Researcher: An exposed isoleucine, flanked along its helix by an aspartate and a glutamate, marks this site on a PIN family toxin from Chloroflexota. The binder is a 66-residue helical miniprotein.

Target sequence: MSDKLKAVFDTQIFLRALIKSASVNARITSLEFRNSFVLYISDAIEAEIVEVLNRPRIRSKFPQITDDLVAGTLSDLRQAQRVTVDVVEQVSRDPKDDMFLACAKAAEADYLVSADNDLLVLEQYGSTRIVDAVTFLDVLIRIQENRD

Starting binder: NRKRRKLTREEIAERFRSHLKDMAEVIGVFVKRFESGKDSLKSFERYVKRFVKDSLAKFFEEIRNQ

Here is the predicted structure of the unmutated complex.
Amino acid sequence: MSDKLKAVFDTQIFLRALIKSASVNARITSLEFRNSFVLYISDAIEAEIVEVLNRPRIRSKFPQITDDLVAGTLSDLRQAQRVTVDVVEQVSRDPKDDMFLACAKAAEADYLVSADNDLLVLEQYGSTRIVDAVTFLDVLIRIQENRD
Amino acid sequence: NRKRRKLTREEIAERFRSHLKDMAEVIGVFVKRFESGKDSLKSFERYVKRFVKDSLAKFFEEIRNQ
């Protein structure tokens, strides 16, 4: 259907975006780039985002993460494309990160954007490139410049 | 509904310094793209101006909502 870039984000991208509104994480999740790529998620990833953003320790440490901001994040995630993940292979050094790789494989994602060194050290998983937020911002800017 | 203490001048300044540090990382991406020839001067100016304007507005909105 669409020939737009396909990306999966790890949970830390969303958390860091809410903690620091001027960050690269906030920039790549912003409305400015909404039409530059398609975000893919699985039920497991959405569940982790909800759990992390509602952890009492995180809410206490970062009071700027309000119920309204969390609700807004989850509302934006409704626009993401969902994939069903049947099998989660053990690939990374941290088993909880394997769900992001599984989602990227199921989505045939071009990129997995992560802040986690256990994922970044892989550099690639199948056809999916694993990159940090700085690298992904560079990609998004290129897409916008080419679409003019 | 939680009551929030009004921020002191020192607290606002420290938050602003932190915000500027975060902005510098994003601006660094724009600079690196321009320096390497990937973006024109016109595009570089556009990205910097838009980002700085939006990011500063966000900062003061956040401060006002304290």
């Amino acid at each position: 259907m669409s020939d737009k870039l396909k990306a999966v984000f790890d949970t830390q991208i969303f958390l860091r975006a809410l903690i620091k509104s001027a960050s690269v994480n906030a920039r790549i999740t912003s409305l400015e780039f909404r039409n530059s790529f398609v975000l893919y998620i699985s039920d497991a990833i959405e569940a982790e985002i909800v759990e992390v953003l509602n952890r009492p320790r995180i809410r206490s440490k970062f009071p700027q993460i309000t119920d309204d901001l969390v609700a807004g994040t989850l509302s934006d995630l409704r626009q993401a494309q969902r994939v069903t993940v049947d099998v989660v292979e053990q690939v990374s050094r941290d088993p909880k990160d394997d769900m992001f790789l599984a989602c990227a494989k199921a989505a045939e994602a071009d990129y997995l954007v992560s802040a986690d060194n256990d994922l970044l050290v892989l550099e690639q998983y199948g056809s999916t490139r694993i990159v940090d937020a700085v690298t992904f911002l560079d990609v998004l800017i290129r897409i916008q410049e080419n679409r003019d | 509904n939680r009551k929030r203490r009004k921020l002191t001048r020192e607290e606002i300044a420290e938050r602003f310094r932190s915000h500027l540090k975060d902005m510098a990382e994003v601006i660094g991406v724009f600079v690196k793209r321009f320096e390497s020839g990937k973006d024109s001067l016109k595009s570089f100016e556009r990205y910097v101006k838009r980002f700085v304007k939006d990011s500063l507005a966000k900062f003061f909105e956040e401060i006002r909502n304290q």

How do they meet?

Modeller: The binder's first helix runs past target K20, A22 and V24 toward that isoleucine, I141, and the aspartate, D138. Its second helix faces the glutamate, E145, and target R27 and E32. All the structures and binding effects here come from computation, with no measurement behind them. Each step makes substitutions in the template, the best binder so far, and is compared with it.

Researcher: What does R33I/F51V do?

Modeller: It is predicted to weaken binding greatly, leaving no reliable pose. In the template, R33 in the first helix forms a salt bridge and a backbone hydrogen bond with target D138, while F51 in the second lies against target R27. Isoleucine cannot supply those polar bonds and valine has less reach, so either could be responsible.

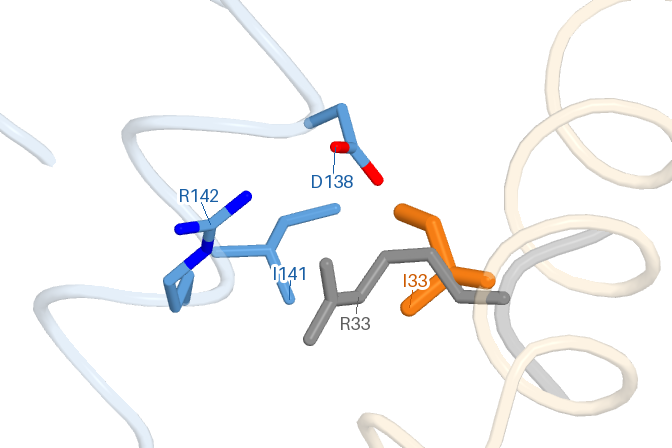
R33I overlaid on the template's pose near target D138, I141 and R142, with the old side chain gray, the new one orange and target residues blue. Here and below, any dashes link polar atoms that lie close in one sampled model; the description keeps to bonds found in a majority of the models.

Researcher: And M23A/R46E?

Modeller: This pair is predicted to weaken binding. Position 23 only grazes target A22 with either side chain, but reversing the charge at 46, in the second helix, removes a salt bridge to target E145. Binder R33 picks up a bridge to E145, apparently without making up the loss.

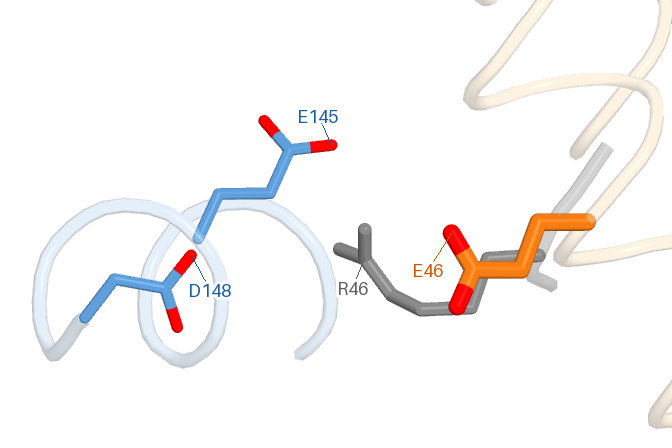
R46E beside target E145 and D148.

Researcher: What about S18A/Y47S?

Modeller: Predicted binding weakens. Y47, in the second helix, rests on target I141 and E145 and hydrogen-bonds to Q144 and E145. The short serine keeps none of this, and binder R46 loses its bridge too. That probably matters more than the faint touch on target K20 lost at 18.

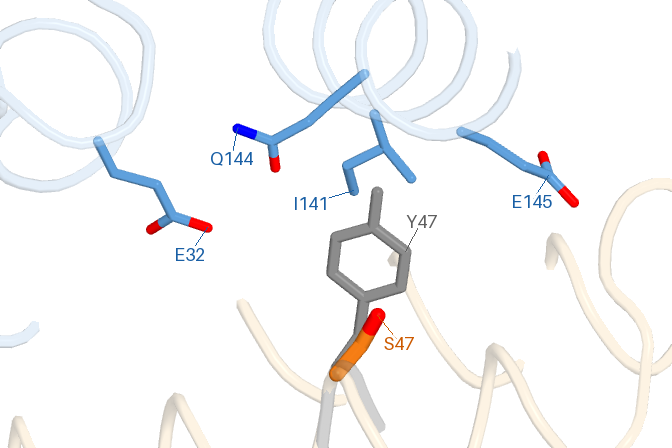
Y47S with target E32, I141, Q144 and E145.

Researcher: How does M23L/F30Y/E62H fare?

Modeller: Binding is predicted to weaken sharply, and the binder's placement becomes uncertain. In the template, F30 in the first helix covers target I141, E62 near the end of the second hydrogen-bonds to target S21, and M23 is marginal. The contacts cannot say which substitution does the damage.

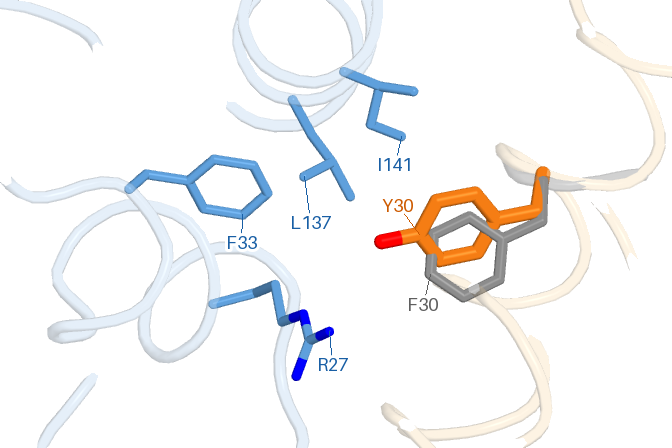
F30Y overlaid on the template's pose near target R27, F33, L137 and I141.

Researcher: And R4K/E25K/K38Y?

Modeller: These are predicted to weaken binding severely, with no dependable complex. R4 has no lasting contact, but E25 in the first helix lies against target V24 and V134, and loop residue K38 pairs with target D138. Tyrosine cannot form that salt bridge, and lysine at 25 brings positive charge near D138 and K20 of the target, with uncertain effect.

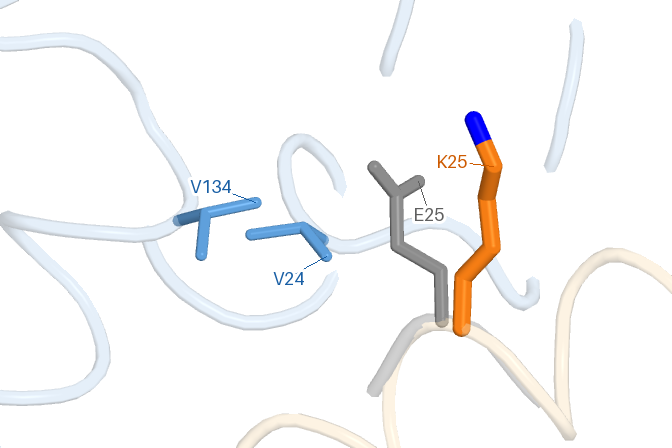
E25K overlaid on the template's pose near target V24 and V134.

Researcher: What comes of R4E/V26I/E62D?

Modeller: A large predicted weakening, with the pose in doubt. V26, in the first helix, sits against target V24, where an extra carbon may crowd the fit. Aspartate at 62 may fall short of target S21, and the charge reversal at 4 is confounded with both.

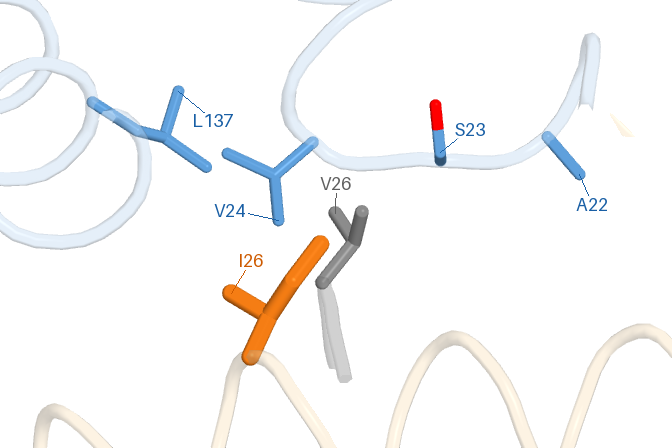
V26I among target A22, S23, V24 and L137.

Researcher: What does R33D/K38R give?

Modeller: It is predicted to weaken binding greatly, and no trustworthy pose emerges. Both original residues form salt bridges with target D138. Arginine preserves the charge at 38, whereas aspartate at 33 would face an acid with an acid, making it the likelier cause.

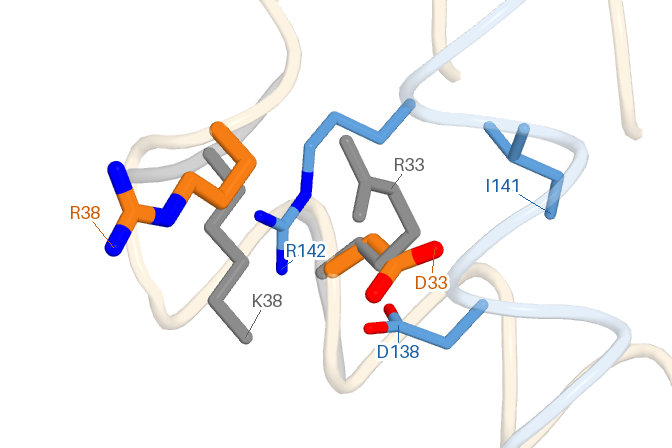
R33D/K38R overlaid on the template's pose near target D138, I141 and R142.

Researcher: And M23A/E25W?

Modeller: Predicted binding weakens markedly, without a settled pose. The earlier variant containing M23A kept its pose, so suspicion falls on tryptophan. Its rigid rings may not fit where the flexible E25 meets target V24 and V134.

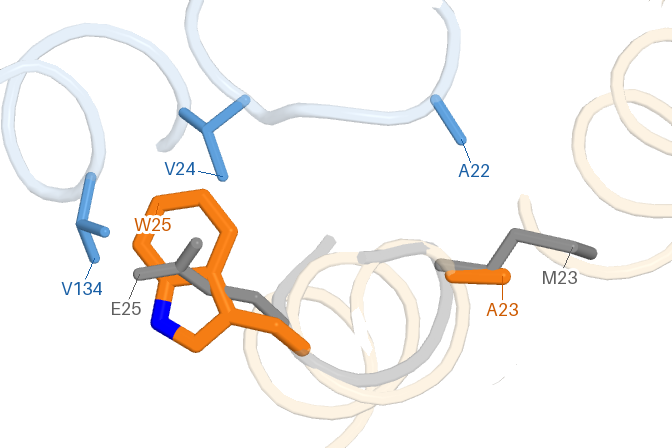
M23A/E25W overlaid on the template's pose near target A22, V24 and V134.

Researcher: How about V26T/D39E/F51M?

Modeller: Together they are predicted to weaken binding substantially, leaving the arrangement unclear. Threonine would put a hydroxyl against nonpolar target V24, and methionine removes the flat ring lying against target R27. In the loop, glutamate retains the negative charge that D39 holds near target E145.

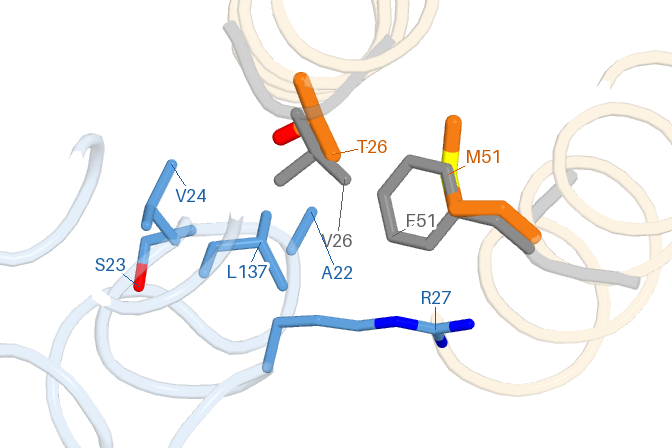
V26T/F51M overlaid on the template's pose near target A22, S23, V24, R27 and L137.

Researcher: What happens with F34V/K53A/E62R?

Modeller: Binding is predicted to weaken greatly, and the pose is unreliable. Of these binder residues, only E62 has a steady contact, its hydrogen bond to target S21. Arginine is a poor substitute for a hydrogen-bond acceptor, though shrinking F34 might also disturb the binder's own fold.

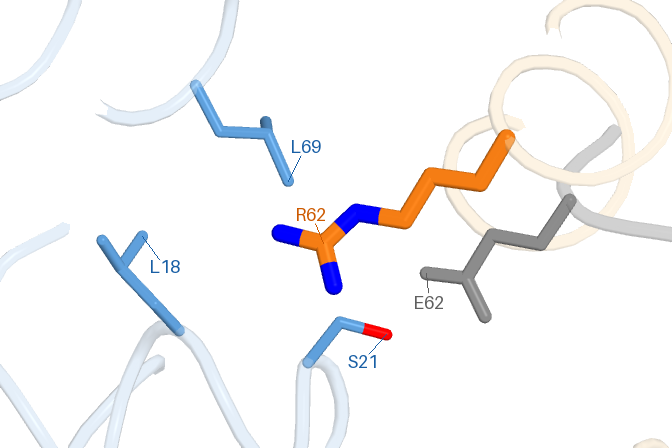
E62R near target L18, S21 and L69.

Researcher: And Y47F/R50S?

Modeller: The pair is predicted to weaken binding sharply, with no convincing placement. Phenylalanine lacks the hydroxyl available for hydrogen bonds to target Q144 and E145. Serine at 50 removes a positive charge near target R27, but also gives up the salt bridge to target E32. The second helix would thus lose polar anchors at two positions.

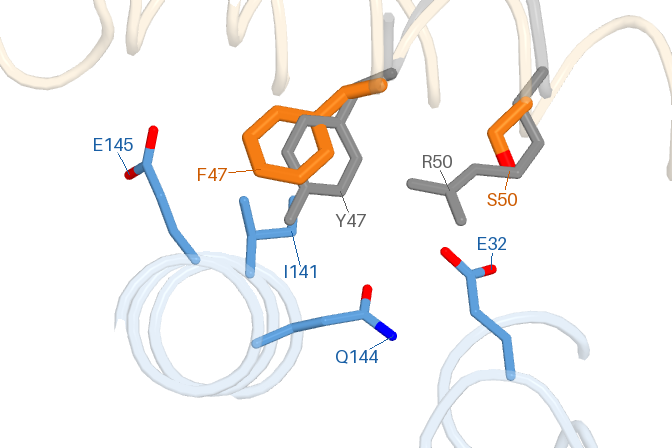
Y47F/R50S with target E32, I141, Q144 and E145.

Researcher: What about H19F/V29L/R50H?

Modeller: A severe weakening is predicted, and the complex is poorly defined. In the first helix, H19 contacts target A22 and V29 fits against target L137 and D138, so larger replacements may crowd them. Histidine, shorter than arginine and mostly neutral, is unlikely to keep the bridge to target E32.

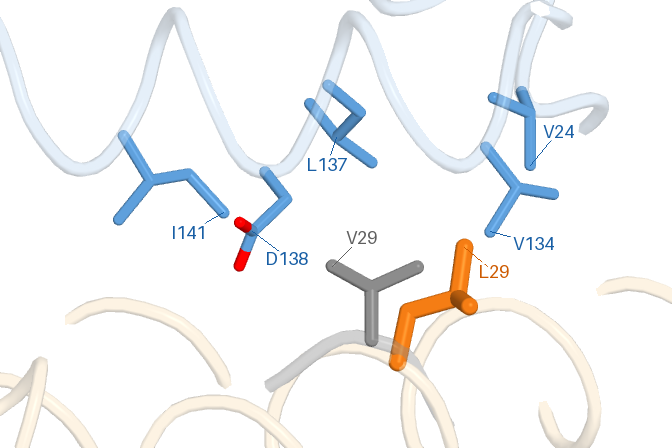
V29L overlaid on the template's pose near target V24, V134, L137, D138 and I141.

Researcher: How does R4W/F51Y fare?

Modeller: It is predicted to weaken binding greatly, leaving the pose uncertain. Tyrosine keeps the ring that meets target R27, and R4 has no steady partner to lose, so the contacts do not explain this result. The added hydroxyl might be awkward to bury.

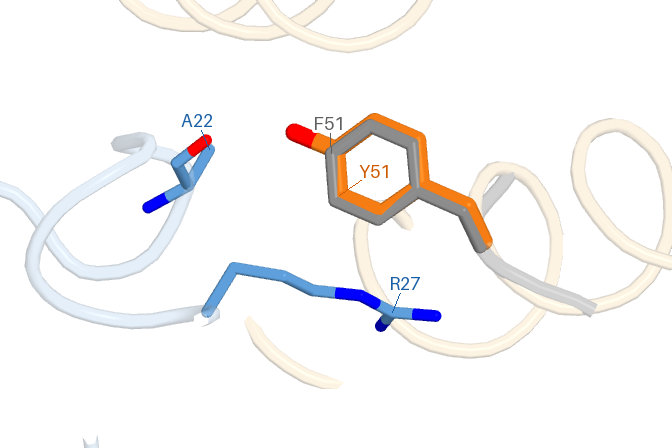
F51Y overlaid on the template's pose near target A22 and R27.

Researcher: And R4P/Y47S/S55Y?

Modeller: Predicted binding weakens drastically, with no credible pose. Y47S has already appeared in a weaker variant, where it lost its contacts around target E145. The further decline may come from a bulky ring at 55, where serine just brushes target A22, or from proline in the binder's opening loop.

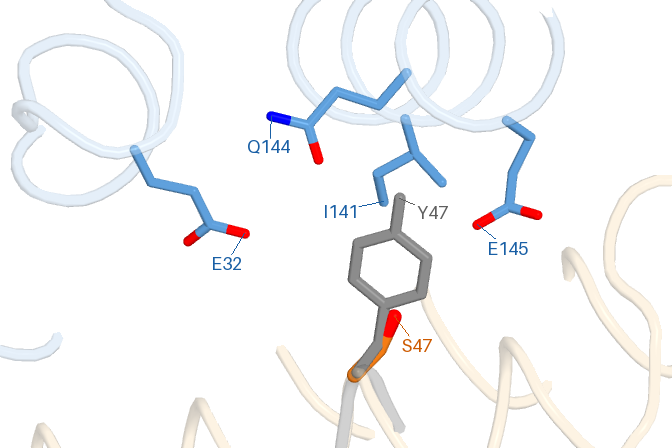
Y47S overlaid on the template's pose near target E32, I141, Q144 and E145.

Researcher: What does S18E/Y47R do?

Modeller: It is predicted to strengthen binding, and becomes the template. R47 trades tyrosine's hydrogen bonds and contact with target I141 for a salt bridge to target E145, while still lying against that glutamate. Binder R46 loses its own bridge, and R4 gains contact with target P63. E18 has no steady partner, so a long, positive side chain at 47 is the likelier benefit, though neither substitution is tested alone.

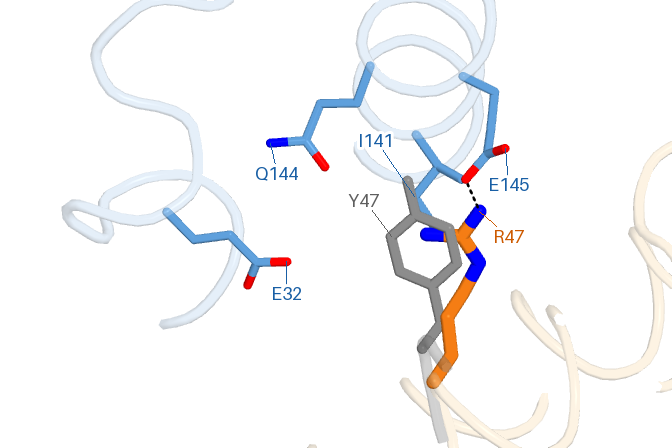
Y47R with target E32, I141, Q144 and E145.

Researcher: What about D39F/S55D/E62L?

Modeller: Against the new template, these are predicted to weaken binding greatly, and the pose becomes doubtful. Phenylalanine removes a like charge near target E145, but leucine cannot hydrogen-bond to target S21, and aspartate brings a charge beside nonpolar target A22. Any relief at 39 could be masked.

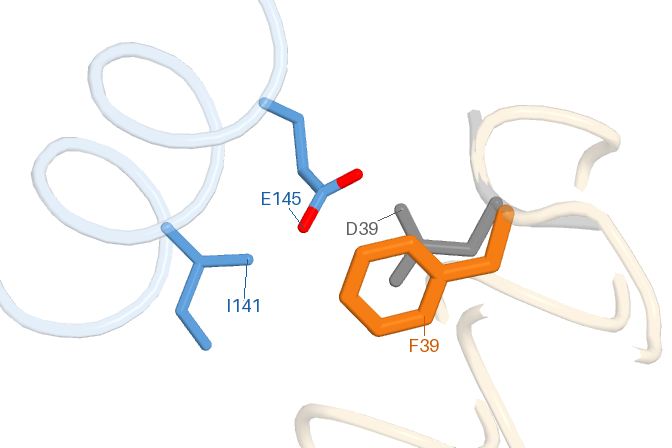
D39F near target I141 and E145.

Researcher: And E25V/V29Y/K58Y?

Modeller: Binding is predicted to weaken steeply, with no secure placement. Valine may not span target V24 and V134 as E25 does, and tyrosine may be too large for V29's place against target L137 and D138. The second helix also loses the flexible K58 that rests on target S21.

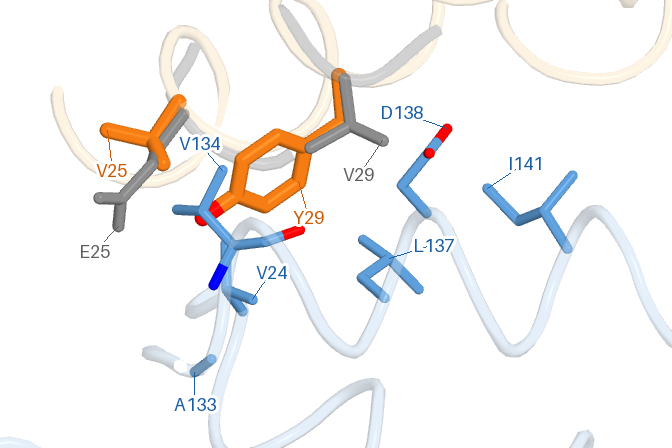
E25V/V29Y overlaid on the template's pose near target V24, V134, L137, D138 and I141.

Researcher: What comes of D22N/V26A/R33W?

Modeller: A major predicted weakening, without a reliable complex. The first helix loses the charges behind two salt bridges, D22 to target K20 and R33 to target D138, and alanine offers target V24 less surface. Any of these could contribute.

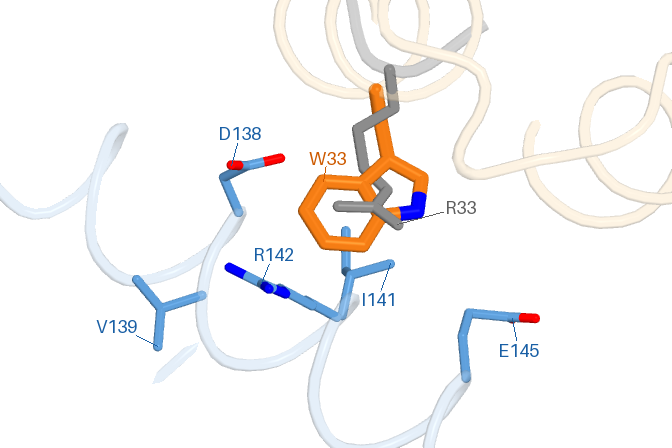
R33W overlaid on the template's pose near target D138, I141, R142 and E145.

Researcher: How does F30Y/E35K/L56F fare?

Modeller: It is predicted to strengthen binding greatly, and is carried forward. Y30 covers target I141 as phenylalanine did, while positions 35 and 56 have no steady target contact before or after. Binder R33 regains target R142, and S43 and R46 reconnect with target E145, although K38 loses its bridge to target D138.

The substitutions may settle the helices into a better fit, but none can be credited separately. F30Y also appears in a much weaker variant with M23L/E62H, so its companions or background evidently matter.

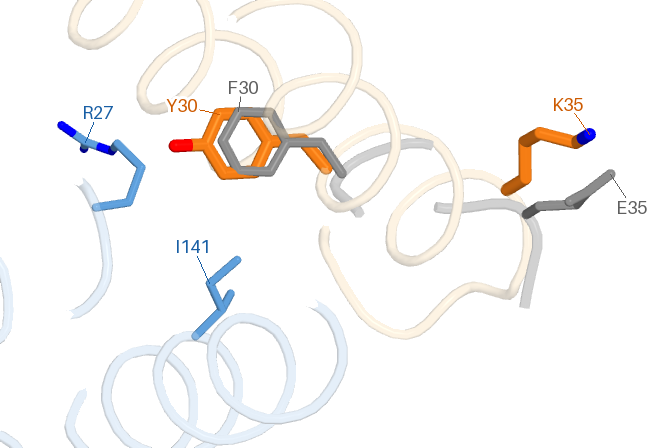
F30Y/E35K with target R27 and I141.

Researcher: Which design is best overall?

Modeller: The one carrying S18E/F30Y/E35K/Y47R/L56F. It is predicted to bind far more strongly than the start, with a confidently modelled interface.

Final binder: NRKRRKLTREEIAERFREHLKDMAEVIGVYVKRFKSGKDSLKSFERRVKRFVKDSFAKFFEEIRNQ

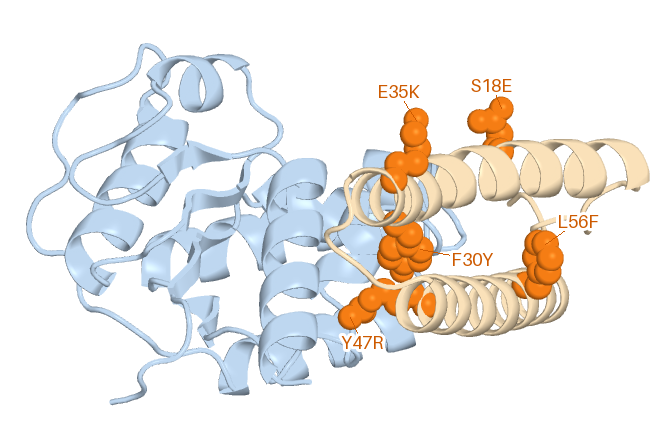
The whole final complex, with the target pale blue, the binder pale orange and side chains that differ from the start as orange spheres.

Researcher: So what does this target want from a binder?

Modeller: The predictions favor long, positive side chains facing its acids. Binder R33 pairs with target D138, R46 with E145, and R50 with E32. In the final model, R47 bridges both E32 and E145, touches I141 and hydrogen-bonds to Q144.

Alongside these, they favor an aromatic ring at binder position 30 over target I141, phenylalanine at 51 against R27, and compact valines at 26 and 29 against V24 and L137. Binder E25 lies across target V24 and V134, D22 pairs with K20, and the hydrogen bonds from S43 to E145 and from E62 to S21 complete the edges.

The predictions argue against acids at 33 or 46, serine at 47, extra bulk at 25, 26 or 29, and replacing E62. Because every step combines substitutions, these preferences are inferences from the pattern as a whole.